The binder in this run, a nanobody, covered a surface of short helices and adjoining loops, mostly in the C-terminal part of a PD(D/E)XK endonuclease domain-containing protein from Aeromonas. All structures and binding effects described here are model predictions, and none was measured in an experiment.

Target sequence: MDNRTIGDAGEYLVAFHLSRRGLSTALMNAGTKGVDILVTDDGKSVVSIQVKTSQGKSQPRQWMVGKHQPSPSANFFYVFCNIWEDLHSEPEMLVVPSDHVSRSVDWNAKVPLFKIQPEEKEKYQDNWNQILCCFSKQQD

Starting nanobody: DVQLQESGGGLVQAGGSLRLSCAASGSNSPFLAMGWWRQAPGKEREFVARITDYGLTLLADSVKGRFTISIDSAENTLALQMNRLKPEDTAVYYCFAPDTDIYWGQGTQVTVSS

The two are predicted to dock like this:
Amino acid sequence: MDNRTIGDAGEYLVAFHLSRRGLSTALMNAGTKGVDILVTDDGKSVVSIQVKTSQGKSQPRQWMVGKHQPSPSANFFYVFCNIWEDLHSEPEMLVVPSDHVSRSVDWNAKVPLFKIQPEEKEKYQDNWNQILCCFSKQQD
Amino acid sequence: DVQLQESGGGLVQAGGSLRLSCAASGSNSPFLAMGWWRQAPGKEREFVARITDYGLTLLADSVKGRFTISIDSAENTLALQMNRLKPEDTAVYYCFAPDTDIYWGQGTQVTVSS
Repeated sequence: MDNRTIGDAGEYLVAFHLSRRGLSTALMNAGTKGVDILVTDDGKSVVSIQVKTSQGKSQPRQWMVGKHQPSPSANFFYVFCNIWEDLHSEPEMLVVPSDHVSRSVDWNAKVPLFKIQPEEKEKYQDNWNQILCCFSKQQD
Repeated sequence: DVQLQESGGGLVQAGGSLRLSCAASGSNSPFLAMGWWRQAPGKEREFVARITDYGLTLLADSVKGRFTISIDSAENTLALQMNRLKPEDTAVYYCFAPDTDIYWGQGTQVTVSS
């Protein structure tokens, strides 16, 4: 699976998880800087999502986040996905606030990376409620 | 068991102020965010304010400039300072914390008289 197809798969997974929880999603055109998905409940409030997708078994898990430190916002999230080559394995999905990404990444590195140890994942893993609670919806 | 307990509600005249608090207990790890929703009689719940564990805030347009959300990390308590209160702010205010489950408080009544 090439890098473009892997990235698309990650975005579709994020859209799936949010749509099944009752939110409307819009995937942004290729080349839109810094935002891959817009999410809304009522068309008035919007949450922005940047999706980063990796494939493989390497630990600690890490994702490239681009060269420029983001301007964090309470309604801006990263979702980090890992997709396994084994199609029977469940993808990993980490919902991470933008201020956590902004603070944890070494933006002076040649390749800025979001890195996470396996024991640190619990608070982010499948935590779609961070996004749902930006709107009137609750996770069932 | 995680518990969220609100306090500080009451009756106040328009133009007055109240400070709501929410104490969290029973969690083994800190929440990534906490916030407030409110529900007026006959209306759906609406978002009021949210703060992340690093202090990044989001407020509903209807309360910007009047309400301030903060967290006291020393006491692990969430606060909502409500100034210039209006009758339209009358509602039950709910503390919330999004995690793998969403945790809600029992609610505290705020009543703003004309």

Residues are numbered sequentially along each chain, without an antibody numbering scheme. Each mutation was made in the nanobody and judged against the current lead, initially the starting design.

## Step 1: L56P

L56P was predicted to be very harmful. In CDR2, L56 had rested against the target loop P72, S73 and A74 and against target D99, whereas the proline variant could not be placed reliably. Proline has less reach than leucine and restricts the backbone, and either could have spoiled the fit.

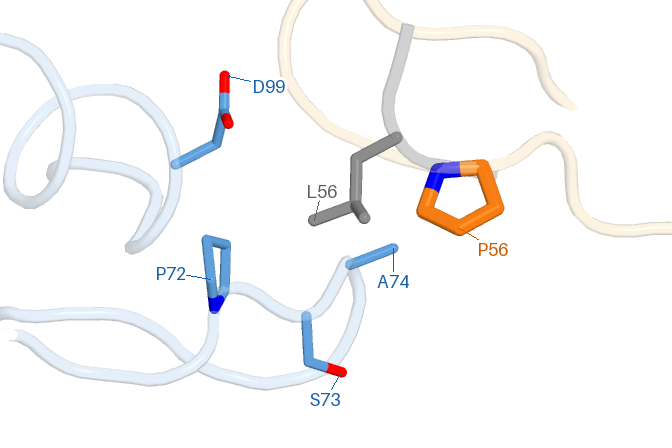
L56P beside target P72, S73, A74 and D99, with the old side chain gray, the new one orange and target residues blue, as in all close-ups. The close-ups each come from a single predicted structure, whose polar contacts are dashed; some don't hold up in repeat predictions, and the text doesn't count them.

## Step 2: Y54D

Y54D, also in CDR2, came out as very harmful in the prediction. The tyrosine had lain along a target helix, touching D99, H100 and R103, and with aspartate the binding mode became uncertain. The mutation removed a broad aromatic surface and brought a negative charge near target D99, costs that any attraction to R103 apparently could not repay.

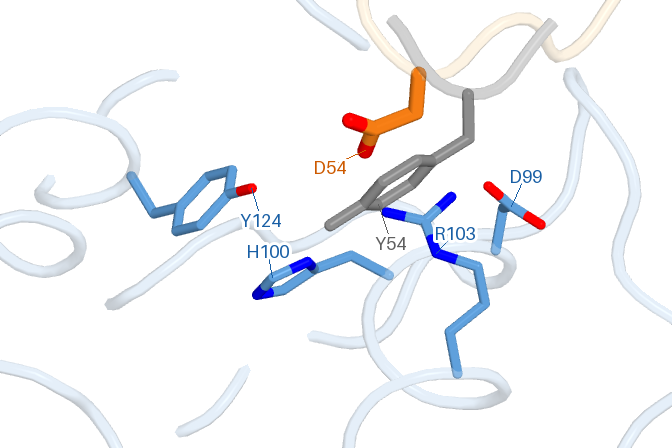
Y54D with target D99, H100, R103 and Y124.

## Step 3: I102L

I102L was predicted to be harmless, with no real gain. The CDR3 isoleucine had touched target N129, C133 and Q139, while leucine kept only N129. The other contacts seemed to matter little, at least with a similar hydrophobic residue in place. The starting design remained the current lead.

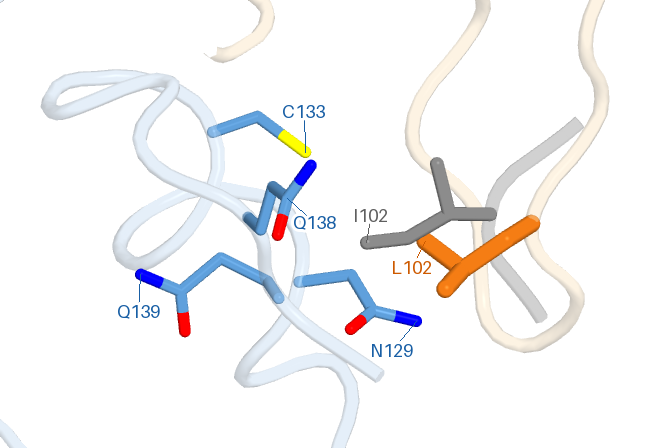
I102L with target N129, C133, Q138 and Q139.

## Step 4: T52I

The model rated T52I plainly harmful. The CDR2 threonine had made a hydrogen bond to target D99, and the isoleucine variant found no convincing orientation. Isoleucine keeps the branched shape but replaces the hydroxyl with a larger, nonpolar group, which probably deprived the carboxylate of a partner and may have crowded it.

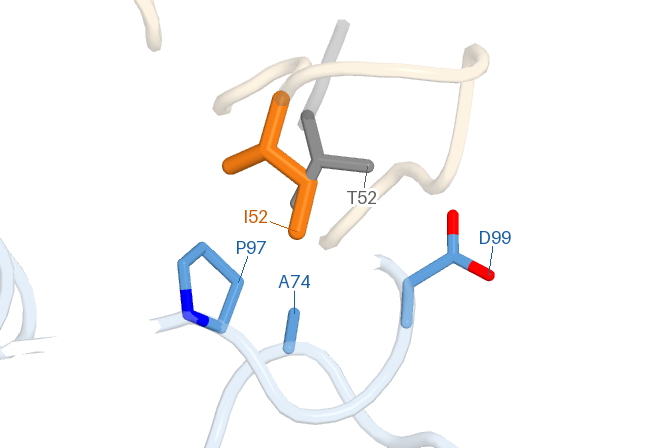
T52I with target A74, P97 and D99.

## Step 5: P98V

P98V was predicted to be very helpful and became the current lead. In CDR3, proline had sat against target N129, Q130 and C133, and valine retained N129 and C133.

Contacts also shifted elsewhere. Nanobody W37 gained target C134, T52 gained target A74, and Y54 formed a hydrogen bond to target H100. Meanwhile, nanobody D53 lost its hydrogen bond to H100, and the backbone of nanobody D99 lost its bond to target N129. Since valine itself added no partner, the benefit may have come from releasing proline's backbone constraint while keeping a compact hydrophobic side chain, letting the whole interface settle differently.

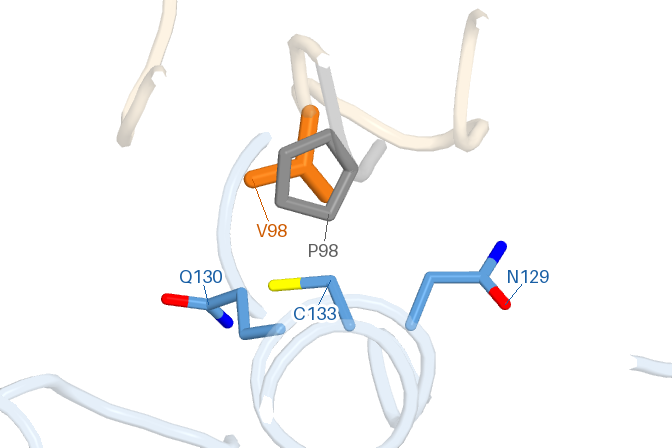
P98V with target N129, Q130 and C133.

## Step 6: P30R

P30R, made in the new V98 background, was predicted to be harmless but no improvement, and was not kept. Neither proline nor arginine at this CDR1 position made a lasting contact with the target, which probably explains why such a different side chain had so little effect.

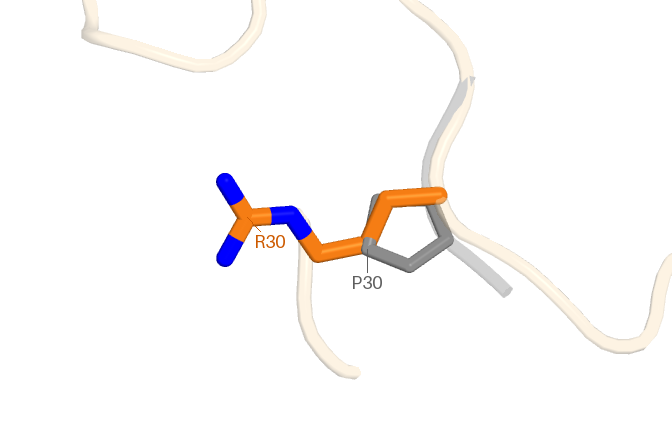
P30R, with no target residue near enough to be drawn.

## Step 7: L32D

For L32D, the predicted effect was very harmful. In the current lead, this CDR1 leucine leaned on target Y124 and Q130, and with aspartate the model lost confidence in the complex. A tyrosine ring and the methylenes of glutamine offer nonpolar surface that suits leucine, whereas a carboxylate would be costly to strip of water there.

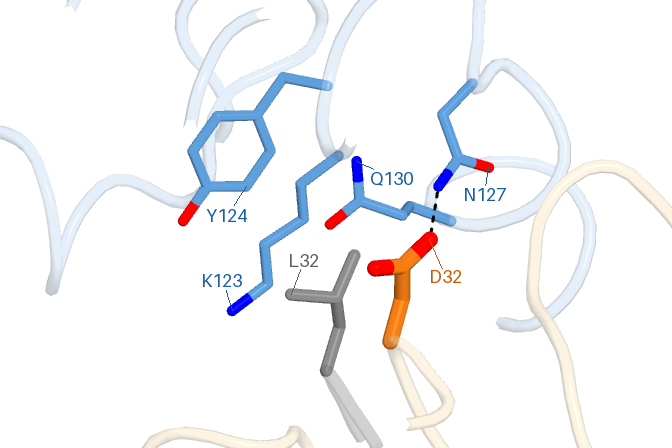
L32D with target K123, Y124, N127 and Q130.

## Step 8: L56Y

L56Y was predicted to be very harmful. Leucine in the current lead touched target P72, S73 and D99; tyrosine still reached P72 and D99 but lost S73. That small change hardly explains so large a penalty, although a long, flat ring may have fitted the loop less well than leucine's branched tip.

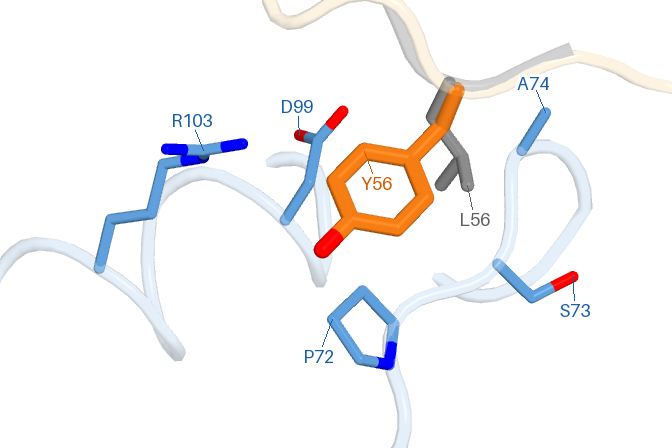
L56Y with target P72, S73, A74, D99 and R103.

## Step 9: L56N

L56N also emerged from the modelling as very harmful. Leucine's contacts with target P72, S73 and D99 gave way to an uncertain placement of the nanobody. Asparagine is similar in shape but polar, suggesting that hydrophobic character mattered here as well as fit.

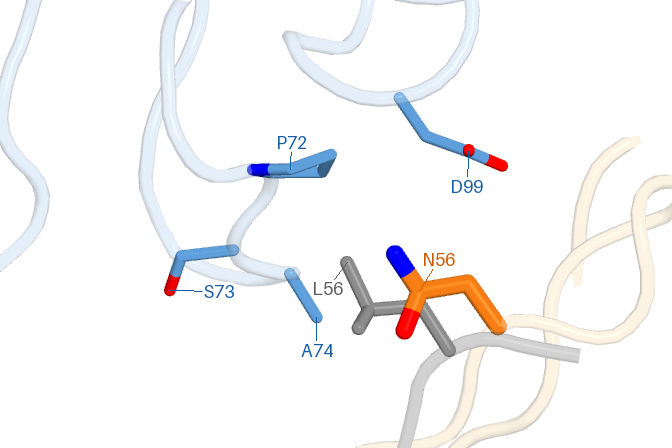
L56N with target P72, S73, A74 and D99.

## Step 10: L32R

The prediction for L32R was very harmful. Where leucine had met target Y124 and Q130, arginine yielded no dependable arrangement. Arginine can stack against tyrosine, but its length and charge seemed ill suited here. With both charges disfavored, loss of the leucine's nonpolar contact was the simplest shared explanation.

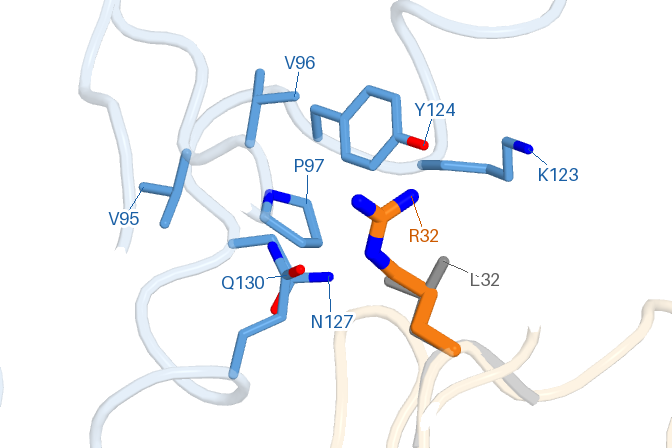
L32R laid onto the earlier design's pose, with target V95, V96, P97, K123, Y124, N127 and Q130.

## Step 11: T52R

T52R was predicted to be very harmful. Threonine had nestled against target A74 and D99, hydrogen-bonding to the latter, and the arginine variant could not be docked with any certainty. A salt bridge to D99 might look attractive, but arginine was probably too long to form one from so close. Together with the isoleucine result, this pointed to a site for a small polar residue.

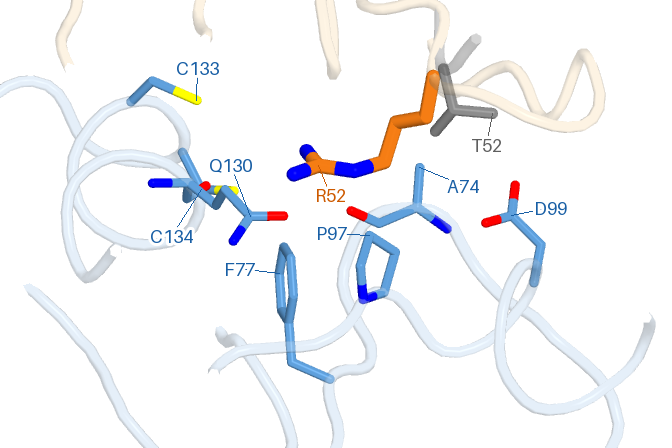
T52R laid onto the earlier design's pose, with target A74, F77, P97, D99, Q130, C133 and C134.

## Step 12: L56A

Trimming the side chain with L56A was computed to be very harmful, and left the complex poorly defined. Alanine is nonpolar but presumably too short to span target P72, S73 and D99 as leucine had. Taken with proline, tyrosine and asparagine, it suggested that the site needed leucine's size, shape and hydrophobicity together.

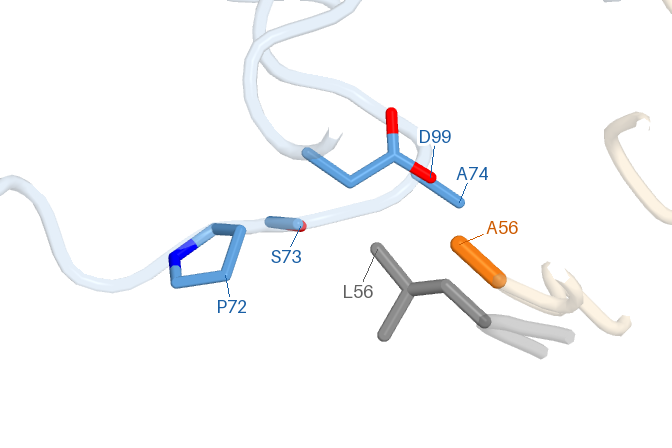
L56A with target P72, S73, A74 and D99.

## Step 13: L32S

L32S was predicted to be very harmful, with no trustworthy binding mode to replace the one in which leucine met target Y124 and Q130. Serine is small and uncharged, so charge or crowding alone could not account for the results at this position. The missing hydrophobic surface was the likelier cause.

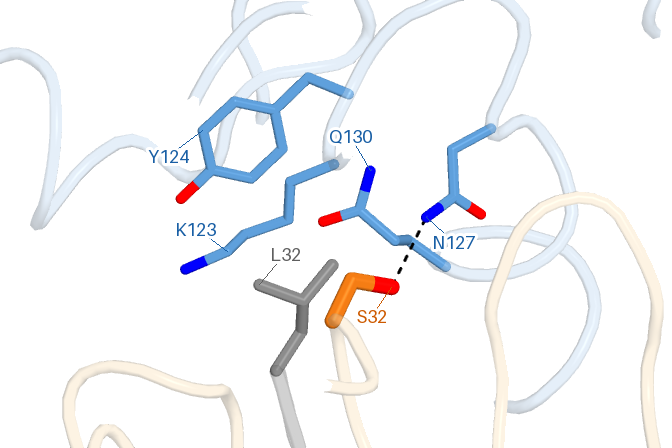
L32S with target K123, Y124, N127 and Q130.

## Step 14: V98G

In the model, V98G was very harmful. Valine had rested on target N129 and C133, and without it the nanobody's position became unclear. Glycine removes the side chain and loosens the backbone, so if relief from proline's rigidity had helped earlier, flexibility alone was evidently not enough.

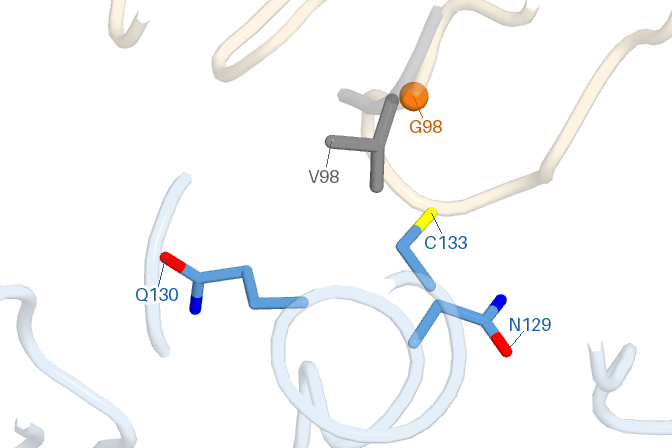
V98G with target N129, Q130 and C133.

## Step 15: D101H

D101H was predicted to be harmless, leaving the current lead in place. This CDR3 aspartate only grazed target N129, and histidine did the same. At the edge of the interface, the negative charge appeared to be dispensable.

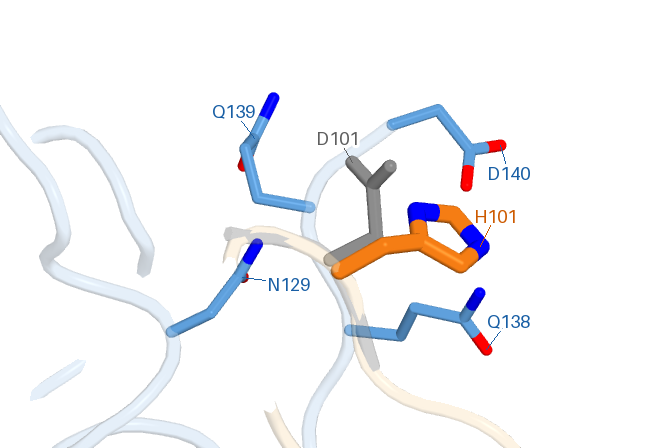
D101H with target N129, Q138, Q139 and D140.

## Step 16: D101R

Reversing the charge with D101R was likewise harmless in the prediction, brought no advantage and was not carried forward. Arginine, like aspartate, merely brushed target N129. Such indifference to size and charge was consistent with a side chain facing mostly solvent.

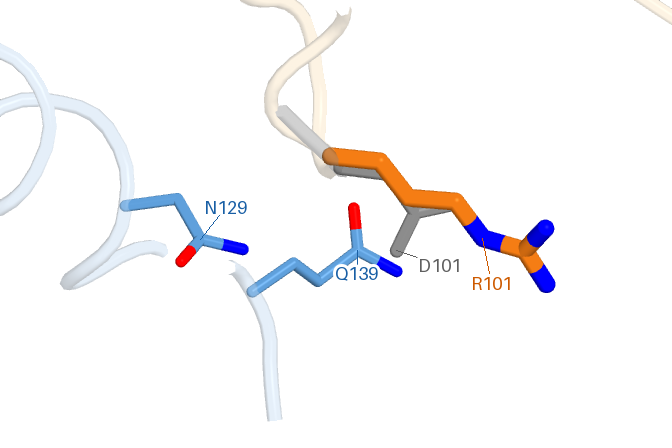
D101R with target N129 and Q139.

## Step 17: L32T

L32T was predicted to be very harmful. The leucine had reached target Y124 and Q130, but the threonine variant had no well-defined place on the target. Although threonine offers a methyl group, it is shorter and more polar, and like aspartate, arginine and serine it seemed unable to supply the same nonpolar contact.

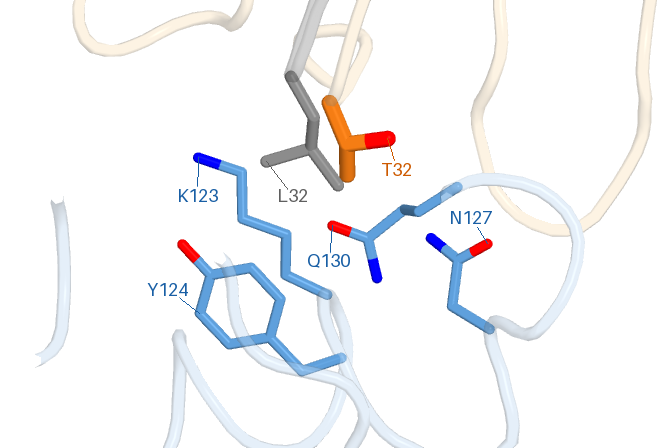
L32T with target K123, Y124, N127 and Q130.

## Step 18: D53S

D53S was predicted to be plainly helpful and became the current lead. This CDR2 aspartate had lost its hydrogen bond to target H100 with P98V, and it lay close to the negative charge of target D99. Serine made no persistent target contact, so the gain most likely came from removing repulsion.

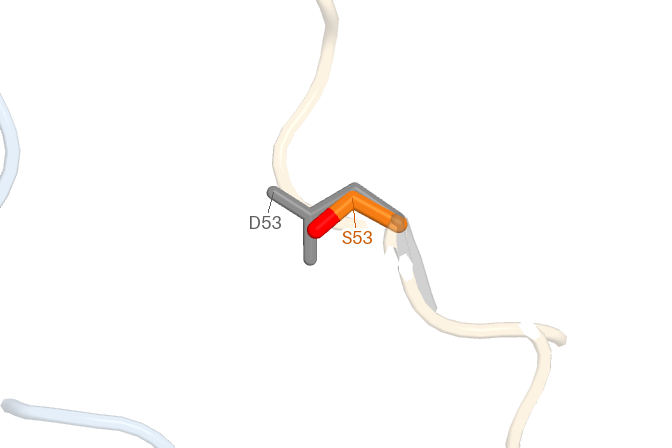
D53S, with no target residue close enough to be shown.

## The resulting design

The best design overall carried D53S/P98V. It was predicted to bind far better than the starting nanobody, and its interface was modelled with confidence.

Final sequence: DVQLQESGGGLVQAGGSLRLSCAASGSNSPFLAMGWWRQAPGKEREFVARITSYGLTLLADSVKGRFTISIDSAENTLALQMNRLKPEDTAVYYCFAVDTDIYWGQGTQVTVSS

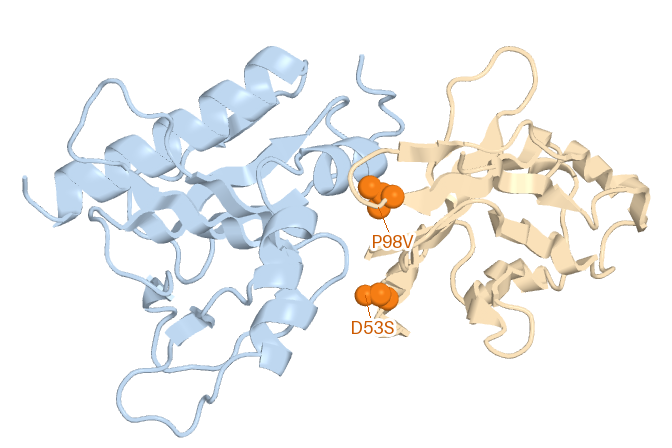
The whole final complex, with the target pale blue, the nanobody pale orange and the side chains that differ from the start as orange spheres.

## What this target wants from a binder

Around target D99, the predictions favored a closely fitted CDR2. Position 52 preferred threonine, small enough to sit by target A74 while hydrogen-bonding to D99. Position 54 favored tyrosine over aspartate, its ring lying along target D99, H100 and R103 with a hydrogen bond to H100. Position 56 needed leucine's hydrophobic fit against target P72, S73 and D99, and position 53 did better as neutral serine than as an acid.

Across the rest of the surface, the predictions favored leucine at position 32 against target Y124 and Q130, and compact, hydrophobic valine at 98 against target N129 and C133. Position 102 accepted isoleucine or leucine, while 30 and 101 tolerated the substitutions tried without benefiting.

Other contacts in the final model were never tested by mutation. Nanobody W37, F96 and W104 together covered target C133 to S136 and Q138, R50 hydrogen-bonded to the backbone of target A74, and L58 touched target N75. The backbone at nanobody D99 and T100 bonded to target N127 and N129, respectively.

The predictions argued against acidic side chains near target D99, larger residues at 52, polar or charged ones at 32, any of the replacements tried for leucine at 56, and glycine or proline in place of valine at 98.